The target was a universal stress protein from an unclassified Haladaptatus.

Target sequence: MRILVAIDSSECSFTALSYALDLYEMGGVELDVVHVTDFKTDATEALVAKAREMLADAGIDTEPEVVTNLGLDTPKASVRVGQRIVELATERGADQIVVGRHGETGMLEKIILGSTSETVVKGAEIPVTVIPA

Starting nanobody, numbered sequentially along the chain: QVQLQESGGGSVQAGGSLKLSCAASGRTISTFSIGWFRQAPGQDREFVATISKSGRTYYADSVKGRFTISRDNAKNTGYLQMNSLKPEDTAVYYCAALGVNEEDGSWDIVYWGQGTQVTVSS

Computed backbone of the complex, before any changes:
Amino acid sequence: MRILVAIDSSECSFTALSYALDLYEMGGVELDVVHVTDFKTDATEALVAKAREMLADAGIDTEPEVVTNLGLDTPKASVRVGQRIVELATERGADQIVVGRHGETGMLEKIILGSTSETVVKGAEIPVTVIPA
Amino acid sequence: QVQLQESGGGSVQAGGSLKLSCAASGRTISTFSIGWFRQAPGQDREFVATISKSGRTYYADSVKGRFTISRDNAKNTGYLQMNSLKPEDTAVYYCAALGVNEEDGSWDIVYWGQGTQVTVSS
């Protein structure tokens, strides 16, 4: 089983990575850990370092992959990122996508899913596991 | 509404320099981040550089150290200084007004400029 885990700086996404690592340790799982973004920042370096540490603790020697060069036909960032996650899952033959529910829940908004996770759920043709914080 | 017009493109030999300008009209650009993007023939449009409202800058790895983005809010204009130009920098360059701060490496694109051609010969 191949699982694509998409992370960002949110607490939910690192809980999602932890969930996927628990599955990996039970056996029969390969992990692709990706961060999908329009461009790299200092925050990108920090999240990659944190994910690398979690992977190393599980005995996984690979780096989280930072994926850029997103299609710009869609002006909303969250939609572009979600669309790219779905494309990556197909390109890599993933059997499941694992994502965090969202980074923040607005008090004025009753959203179960953040915009990126919503795009992934709507676009994916494989199981999507959405992890709360 | 904001309208964006790029200028300063042209032909230059490898190792040369160009400075692009992005003049905004209609409303002030000061409430937006400014981005520069480029598109070579047969390729997708790609990120080059961005400057935030407060002046924080980010660059694509391929241009870091060679290109410098800046802005002059009093002139309602953004700039891209391009040094040590290479043939692979040949593209149509677009400026963009970027909405809502995406400090984690993402942005919403609110307005596109019309583009200016940059050609770098060997």
């Amino acid at each position: 089983m191949r699982i694509l885990v998409a992370i960002d700086s949110s607490e939910c996404s690192f809980t999602a990575l932890s969930y996927a690592l628990d599955l990996y340790e039970m056996g029969g799982v390969e992990l692709d850990v990706v961060h999908v973004t329009d461009f790299k920042t200092d925050a990108t370096e920090a999240l990659v370092a944190k994910a690398r540490e979690m992977l190393a603790d599980a005995g996984i020697d690979t780096e989280p992959e930072v994926v850029t060069n997103l299609g710009l036909d869609t002006p909303k960032a969250s939609v572009r990122v979600g669309q790219r996650i779905v494309e990556l899952a197909t390109e890599r033959g993933a059997d499941q996508i694992v994502v965090g529910r969202h980074g923040e829940t607005g008090m004025l908004e009753k959203i179960i899913l953040g915009s990126t996770s919503e795009t992934v759920v709507k676009g994916a043709e494989i199981p999507v596991t959405v992890i709360p914080a | 509404q904001v309208q964006l017009q790029e200028s300063g493109g042209g032909s230059v030999q490898a190792g040369g320099s160009l400075k692009l300008s992005c003049a905004a009209s209609g409303r002030t650009i000061s409430t937006f981040s400014i981005g520069w993007f480029r598109q070579a023939p047969g390729q997708d449009r790609e990120f080059v550089a961005t400057i935030s409202k407060s002046g924080r800058t980010y660059y694509a790895d391929s241009v870091k150290g060679r290109f410098t983005i800046s802005r002059d809010n009093a002139k309602n204009t953004g700039y891209l200084q391009m040094n040590s130009l290479k043939p692979e920098d040949t593209a149509v360059y677009y400026c963009a007004a970027l909405g809502v701060n995406e400090e984690d490496g993402s942005w919403d694109i609110v307005y596109w400029g019309q583009g200016t051609q940059v050609t770098v010969s060997s």

All structures and binding effects described here were computed rather than measured.

## Candidate 1

The binder's CDR3 received two edits, S to N at position 106 and D to N at position 108. S106 had grazed target T37, D38, F39, A77 and V81. D108 had packed against target K76, formed a salt bridge with it and hydrogen-bonded to the A77 backbone.

The predictions suggested that this variant may well bind less avidly, so the starting sequence remained the working design. N106 hydrogen-bonded to T37 and the D38 backbone, while N108 kept the old contacts except the salt bridge. Losing that charge pair may have outweighed the new bonds, although the edits were not separated.

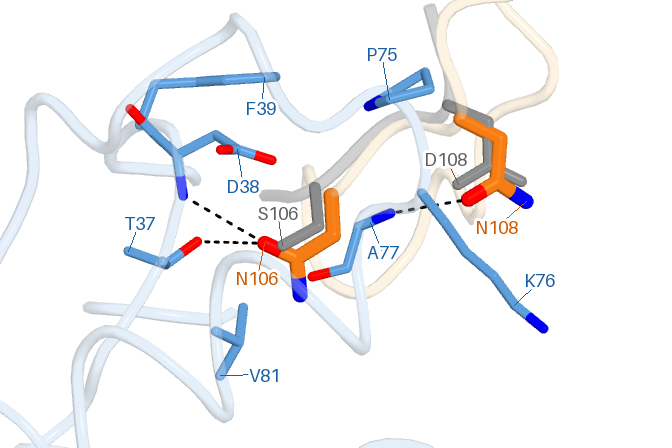
S to N at position 106 and D to N at position 108, with old side chains in gray, new ones in orange and target residues, including T37, D38 and K76, in blue. Dashes in these pictures mark polar contacts in a single prediction; some don't hold up in repeat predictions, and the text doesn't count them.

## Candidate 2

Y to A at position 58, in CDR2, was combined with D to N at position 108. Binder Y58 had packed against target F39 and T41, and D108 had engaged K76 and A77.

Our calculations indicated that the pair strongly disfavored complex formation, and they yielded no reliable binding mode. Removing a ring and a charge probably weakened separate parts of the interface, in unknown shares.

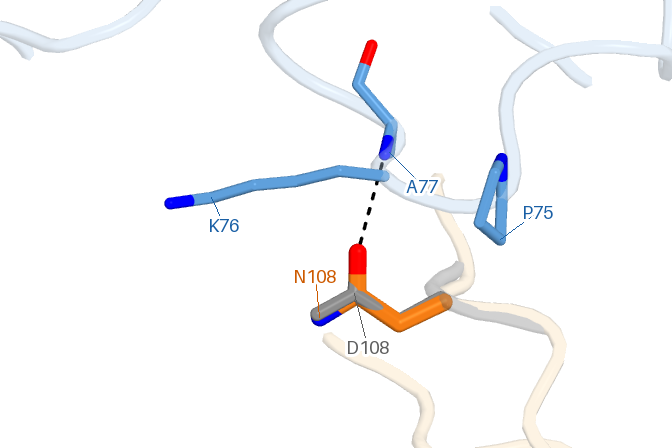
D to N at position 108, with target P75, K76 and A77.

## Candidate 3

The single edit D to S at position 108 replaced the binder's salt-bridge partner for target K76.

Against the working design, this was predicted to leave a much poorer binder, which could not be placed with confidence. Serine is short and uncharged, so it presumably could not replace aspartate beside the lysine.

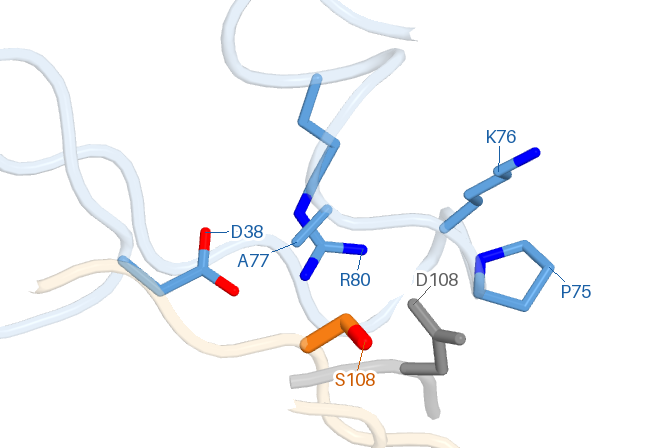
D to S at position 108, with target K76, A77 and R80.

## Candidate 4

The edit was I to F at position 109, in CDR3. Binder I109 had packed against target L72 and P75 and shared a backbone hydrogen bond with P75.

Predicted affinity fell far below that of the working design, and no dependable complex emerged. Both side chains are hydrophobic, so the likely difficulty was shape: a rigid ring may not fit against this target loop.

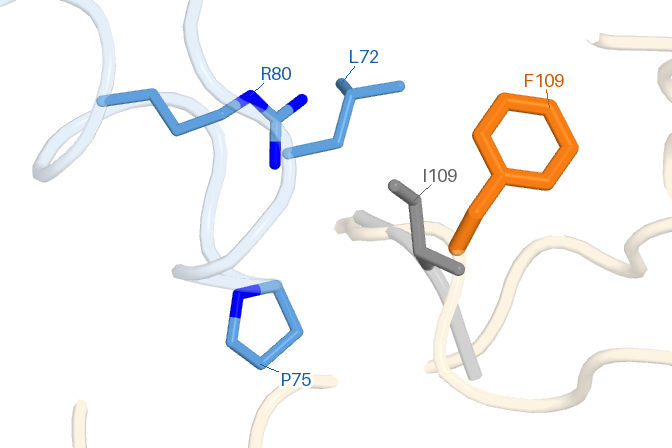
I to F at position 109, overlaid on the earlier design's pose, with target L72, P75 and R80.

## Candidate 5

Y to P at position 58 replaced the binder ring that lay against target F39 and T41.

Once proline was introduced, the modelled binder became far weaker, and its position on the target was uncertain. Proline offers no aromatic surface and lacks a backbone NH, so it may have disturbed CDR2 as well as sacrificing the packing.

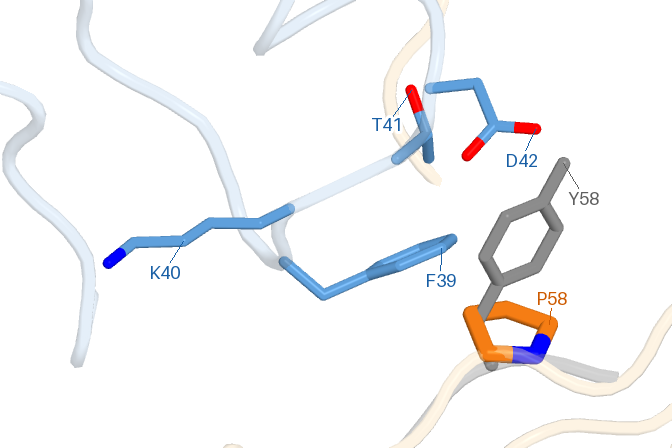
Y to P at position 58, overlaid on the earlier design's pose, with target F39 and T41.

## Candidate 6

The edit was G to N at position 105, in CDR3. The backbone of binder G105 had hydrogen-bonded to target T37 and to the backbones of D38 and F39.

With asparagine here, the binder was expected to bind less avidly. N105 kept the T37 bond, packed against F39 and T41 and hydrogen-bonded to T41, but the backbone pairing with D38 and F39 disappeared. Glycine probably permitted a close approach worth more than the added contacts.

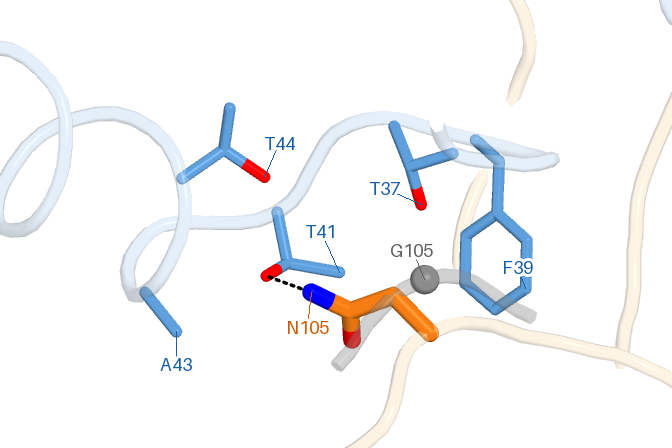
G to N at position 105, with target T37, F39 and T41.

## Candidate 7

G to K at position 105 put a long, charged side chain where the binder's backbone had bonded to target T37, D38 and F39.

The calculations indicated that lysine disfavored complex formation. K105 packed against F39 and T41 but retained none of the glycine's hydrogen bonds, again suggesting that a side chain here interfered with backbone pairing.

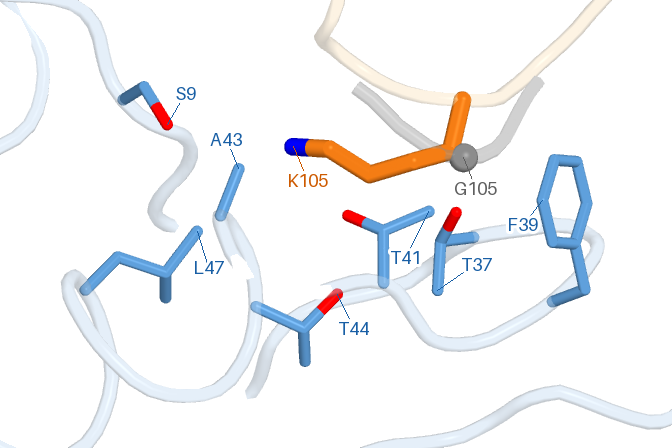
G to K at position 105, with target T37, F39 and T41.

## Candidate 8

The edit was Y to R at position 58, where the binder's tyrosine had rested on target F39 and T41.

Relative to the working design, arginine was predicted to give a far poorer binder, with no well-defined placement. Although large, it is flexible and charged, and probably made an inadequate substitute for a ring beside F39.

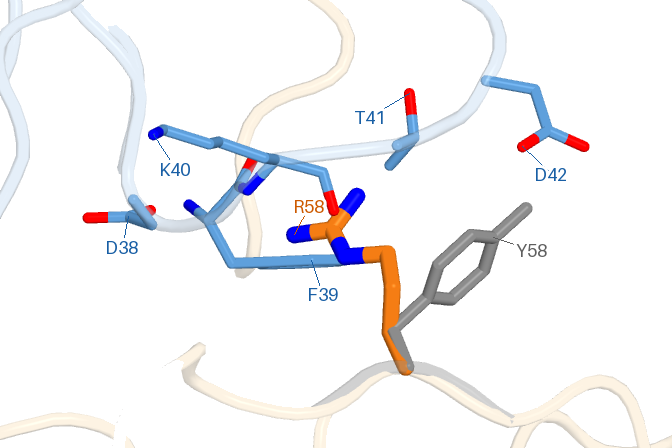
Y to R at position 58, overlaid on the earlier design's pose, with target F39, T41 and D42.

## Candidate 9

Y to L at position 58 exchanged the binder's aromatic contact with target F39 and T41 for an aliphatic side chain.

Computed affinity decreased relative to the working design. L58 only brushed T41, and the binder shifted. Binder T50 lost its contact with F39, and W107 lost its packing and hydrogen bond with D38, while S106 gained hydrogen bonds to target T37 and the D38 backbone. Hydrophobicity alone seemed insufficient to hold the original arrangement.

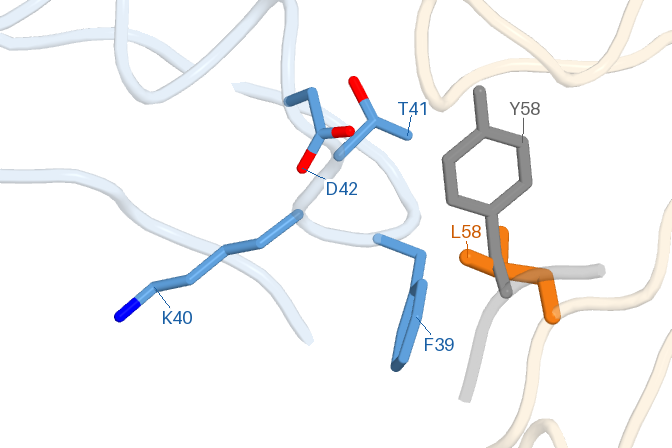
Y to L at position 58, with target F39 and T41.

## Candidate 10

W to R at position 107 accompanied I to F at position 109, both in CDR3. Binder W107 had packed against target D38 and F39, with its backbone hydrogen-bonded to D38 and R80. I109 had contacted L72 and P75.

With both edits in place, the binder was predicted to become much weaker, and no credible complex was found. F109 alone had already been strongly unfavorable, so the arginine's contribution could not be judged.

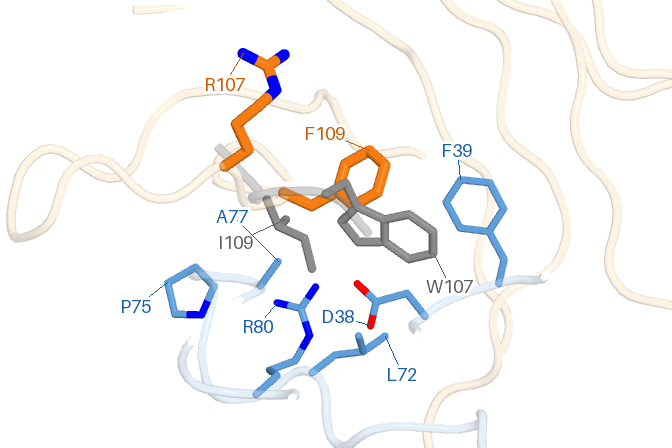
W to R at position 107 and I to F at position 109, overlaid on the earlier design's pose, with target D38, F39, L72, P75 and R80.

## Candidate 11

The edit was S to E at position 106, where the binder's serine lay in light contact with target T37, D38, F39, A77 and V81.

The modelling suggested that this variant may well bind far less avidly, and it left the orientation unresolved. Glutamate would bring a negative charge near D38 in partly nonpolar surroundings, so repulsion and the cost of shedding water were plausible causes.

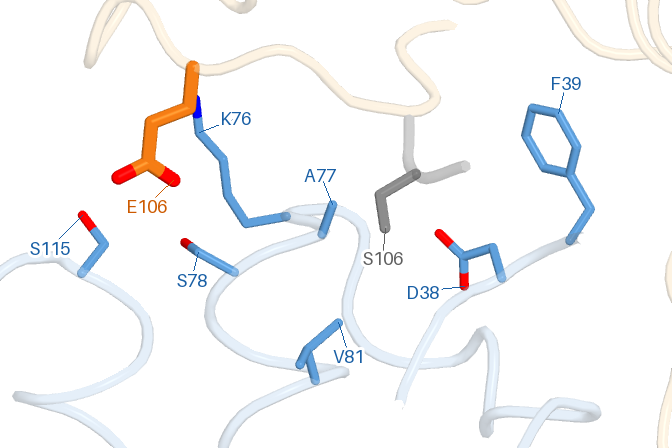
S to E at position 106, overlaid on the earlier design's pose, with target D38, F39, A77 and V81.

## Candidate 12

E to Q at position 102 was paired with G to K at position 105, both in CDR3. Binder E102 had made no persistent target contact, whereas G105 had bonded to target T37, D38 and F39.

Our calculations indicated that the combination disfavored association. Q102 also lacked a steady contact. K105 hydrogen-bonded to target S9 and T37 but did not pair with the D38 and F39 backbones. Binder D104 and W107 lost backbone hydrogen bonds to T37 and D38, respectively. As with lysine alone, disturbed backbone bonding was the likely cost.

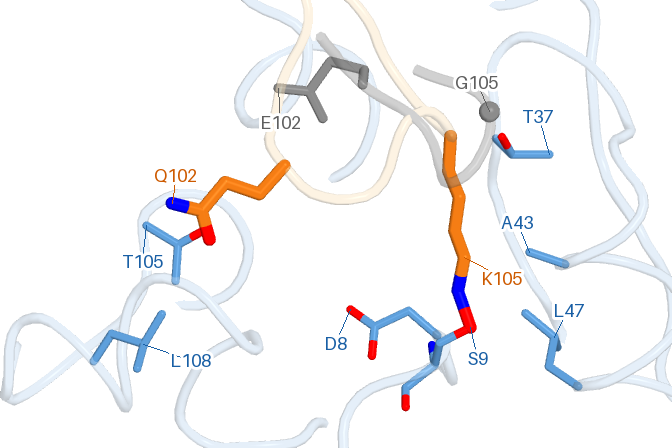
G to K at position 105 and E to Q at position 102, with target D8, S9 and T37.

## Candidate 13

The edit was W to Y at position 107. The binder's tryptophan had packed against target D38 and F39 and made backbone hydrogen bonds to D38 and R80.

Against the working design, tyrosine was predicted to give a better binder, and the edit was carried forward. Y107 preserved those contacts and also packed against L72 and R80. Binder E102 gained a backbone hydrogen bond to target T41 and D104 a hydrogen bond to S9, although I109 lost contact with L72. The smaller ring may have seated more comfortably between the target loops bearing F39 and L72.

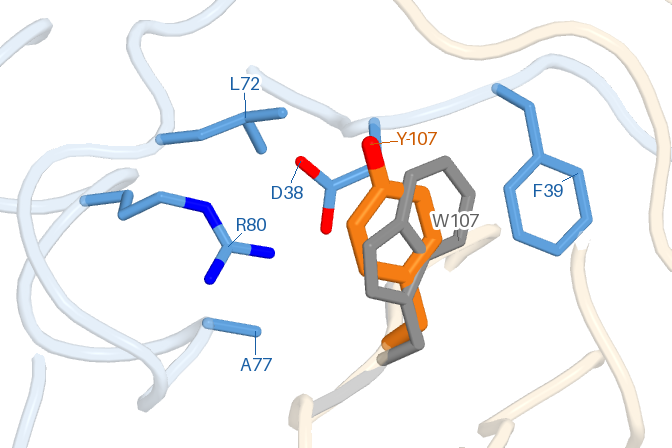
W to Y at position 107, with target D38, F39, L72 and R80.

## Candidate 14

T to S at position 50, in CDR2, was combined with Y to R at position 107. Binder T50 had packed against target F39, and Y107 against D38, F39, L72 and R80.

Predicted affinity dropped sharply relative to the working design, and the complex could not be modelled reliably. Serine removed a methyl group near F39, while arginine replaced a ring with a positive charge near R80. Either could have contributed.

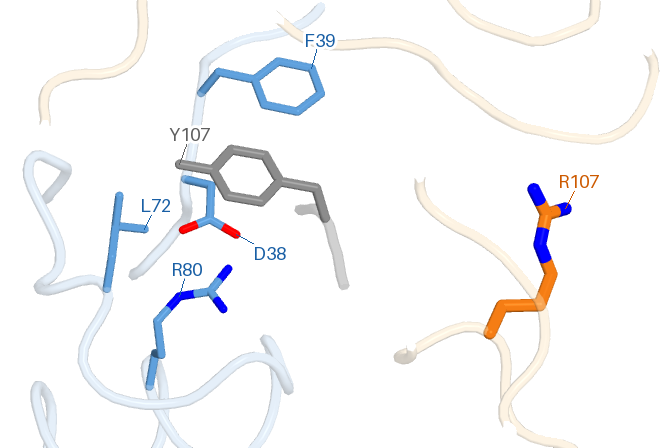
Y to R at position 107, overlaid on the earlier design's pose, with target D38, F39, L72 and R80.

## Candidate 15

G to E at position 99 accompanied S to I at position 106, both in CDR3. Binder G99 had no lasting target contact, and S106 only skimmed target T37, D38, F39 and A77.

Once these edits were introduced, the modelled binder became tighter, and both joined the working design. I106 packed against D38 and A77, E99 still made no steady contact, and binder R56 in CDR2 gained a salt bridge with target D42. Isoleucine plausibly filled space that serine had left open, but an indirect effect of E99 could not be excluded.

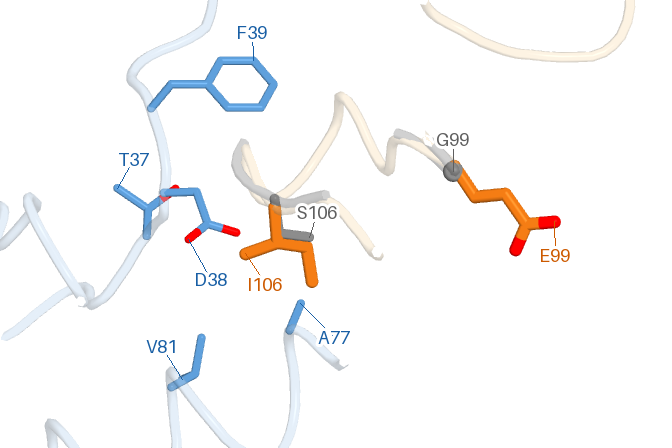
S to I at position 106 and G to E at position 99, with target D38, F39 and A77.

## Candidate 16

Y to H at position 58 changed the type of ring that the binder presented to target F39 and T41.

With histidine, the binder was expected to bind less avidly than the working design. H58 packed against the same residues, so the contacts did not explain the decline. Its smaller, more polar ring may simply have covered them less well.

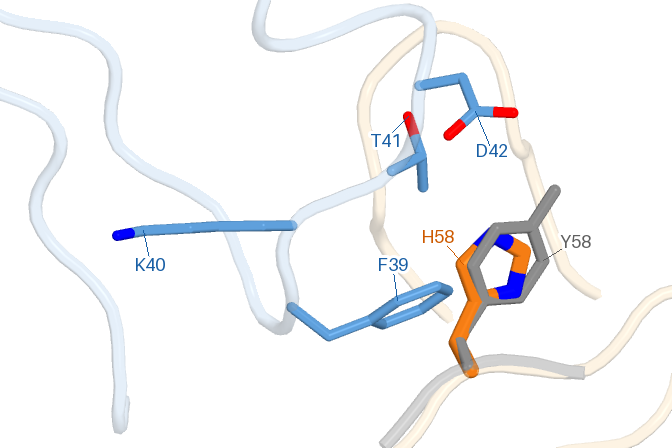
Y to H at position 58, with target F39 and T41.

## Candidate 17

The edits were E to P at position 102 and Y to I at position 107. The backbone of binder E102 had hydrogen-bonded to target T41. Y107 had packed against D38, F39, L72 and R80, with backbone hydrogen bonds to D38 and R80.

The calculations indicated that the pair greatly disfavored complex formation. P102 made no consistent contact, and I107 packed only against F39. Binder D104 lost its hydrogen bonds to target S9, along with its like-charge proximity to D8. Proline's constraint on the loop, the missing ring or both may have displaced CDR3.

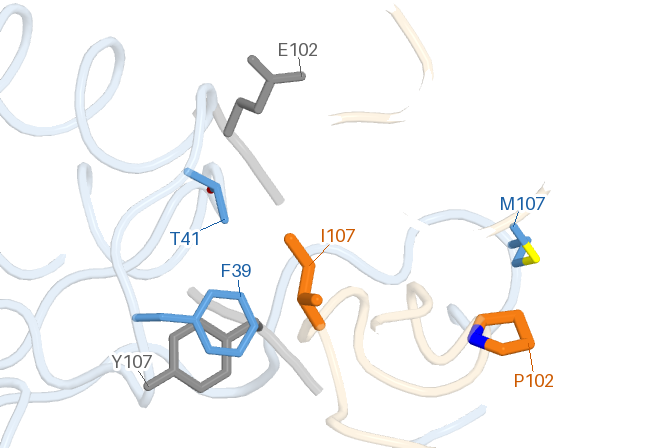
Y to I at position 107 and E to P at position 102, with the old binder overlaid on the new pose and target F39, T41 and M107 drawn.

## Candidate 18

Y to Q at position 107 replaced the binder ring lying among target D38, F39, L72 and R80.

Compared with the working design, glutamine was predicted to leave a far poorer binder, without a trustworthy binding mode. Made alone, this edit supported the inference that position 107 needed aromatic packing, which a flexible amide could not supply.

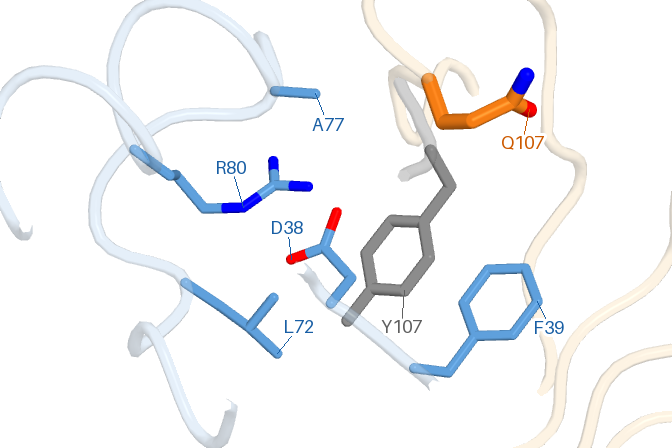
Y to Q at position 107, overlaid on the earlier design's pose, with target D38, F39, L72 and R80.

## Final design and target preferences

The best design was candidate 15, carrying G to E at position 99, S to I at position 106 and W to Y at position 107. It was predicted to bind far better than the starting nanobody, through a confidently modelled interface.

Final sequence: QVQLQESGGGSVQAGGSLKLSCAASGRTISTFSIGWFRQAPGQDREFVATISKSGRTYYADSVKGRFTISRDNAKNTGYLQMNSLKPEDTAVYYCAALEVNEEDGIYDIVYWGQGTQVTVSS

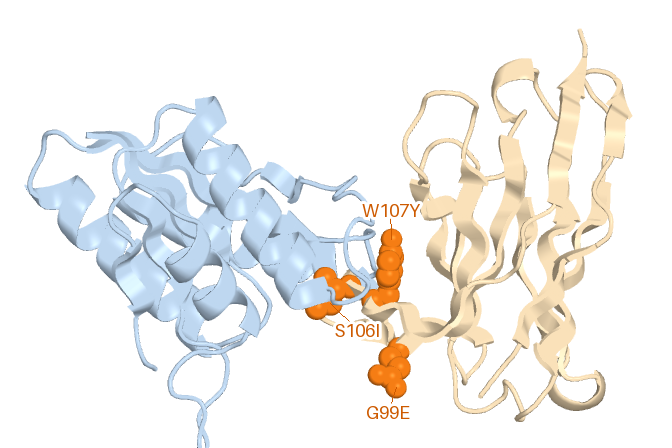
The whole final complex, with the target in pale blue, the binder in pale orange and side chains that differ from the start as orange spheres.

The predictions favored a binder that surrounded target F39 and also gripped the stretch from L72 to R80. Binder F47, T50, V100, Y58 and Y107 packed against F39, while framework F37, R45 and W112 joined Y107 against L72. Charge pairs linked binder R56 to target D42 and D61 to K40. Of these positions, only 58 and 107 were edited in isolation, and both favored tyrosine.

CDR3 carried much of the interface. The calculations preferred glycine at 105 for backbone bonding to target T37, D38 and F39, and isoleucine at 109 against P75. Isoleucine at 106 suited the surface of D38 and A77, though it was tested only with E99. Aspartate was preferred at 108 beside K76, although the final model showed their packing without the earlier salt bridge.

The changes to avoid, according to the predictions, were nonaromatic residues at 58 or 107, histidine at 58, a side chain at 105, glutamate at 106, loss of the aspartate at 108 and phenylalanine at 109.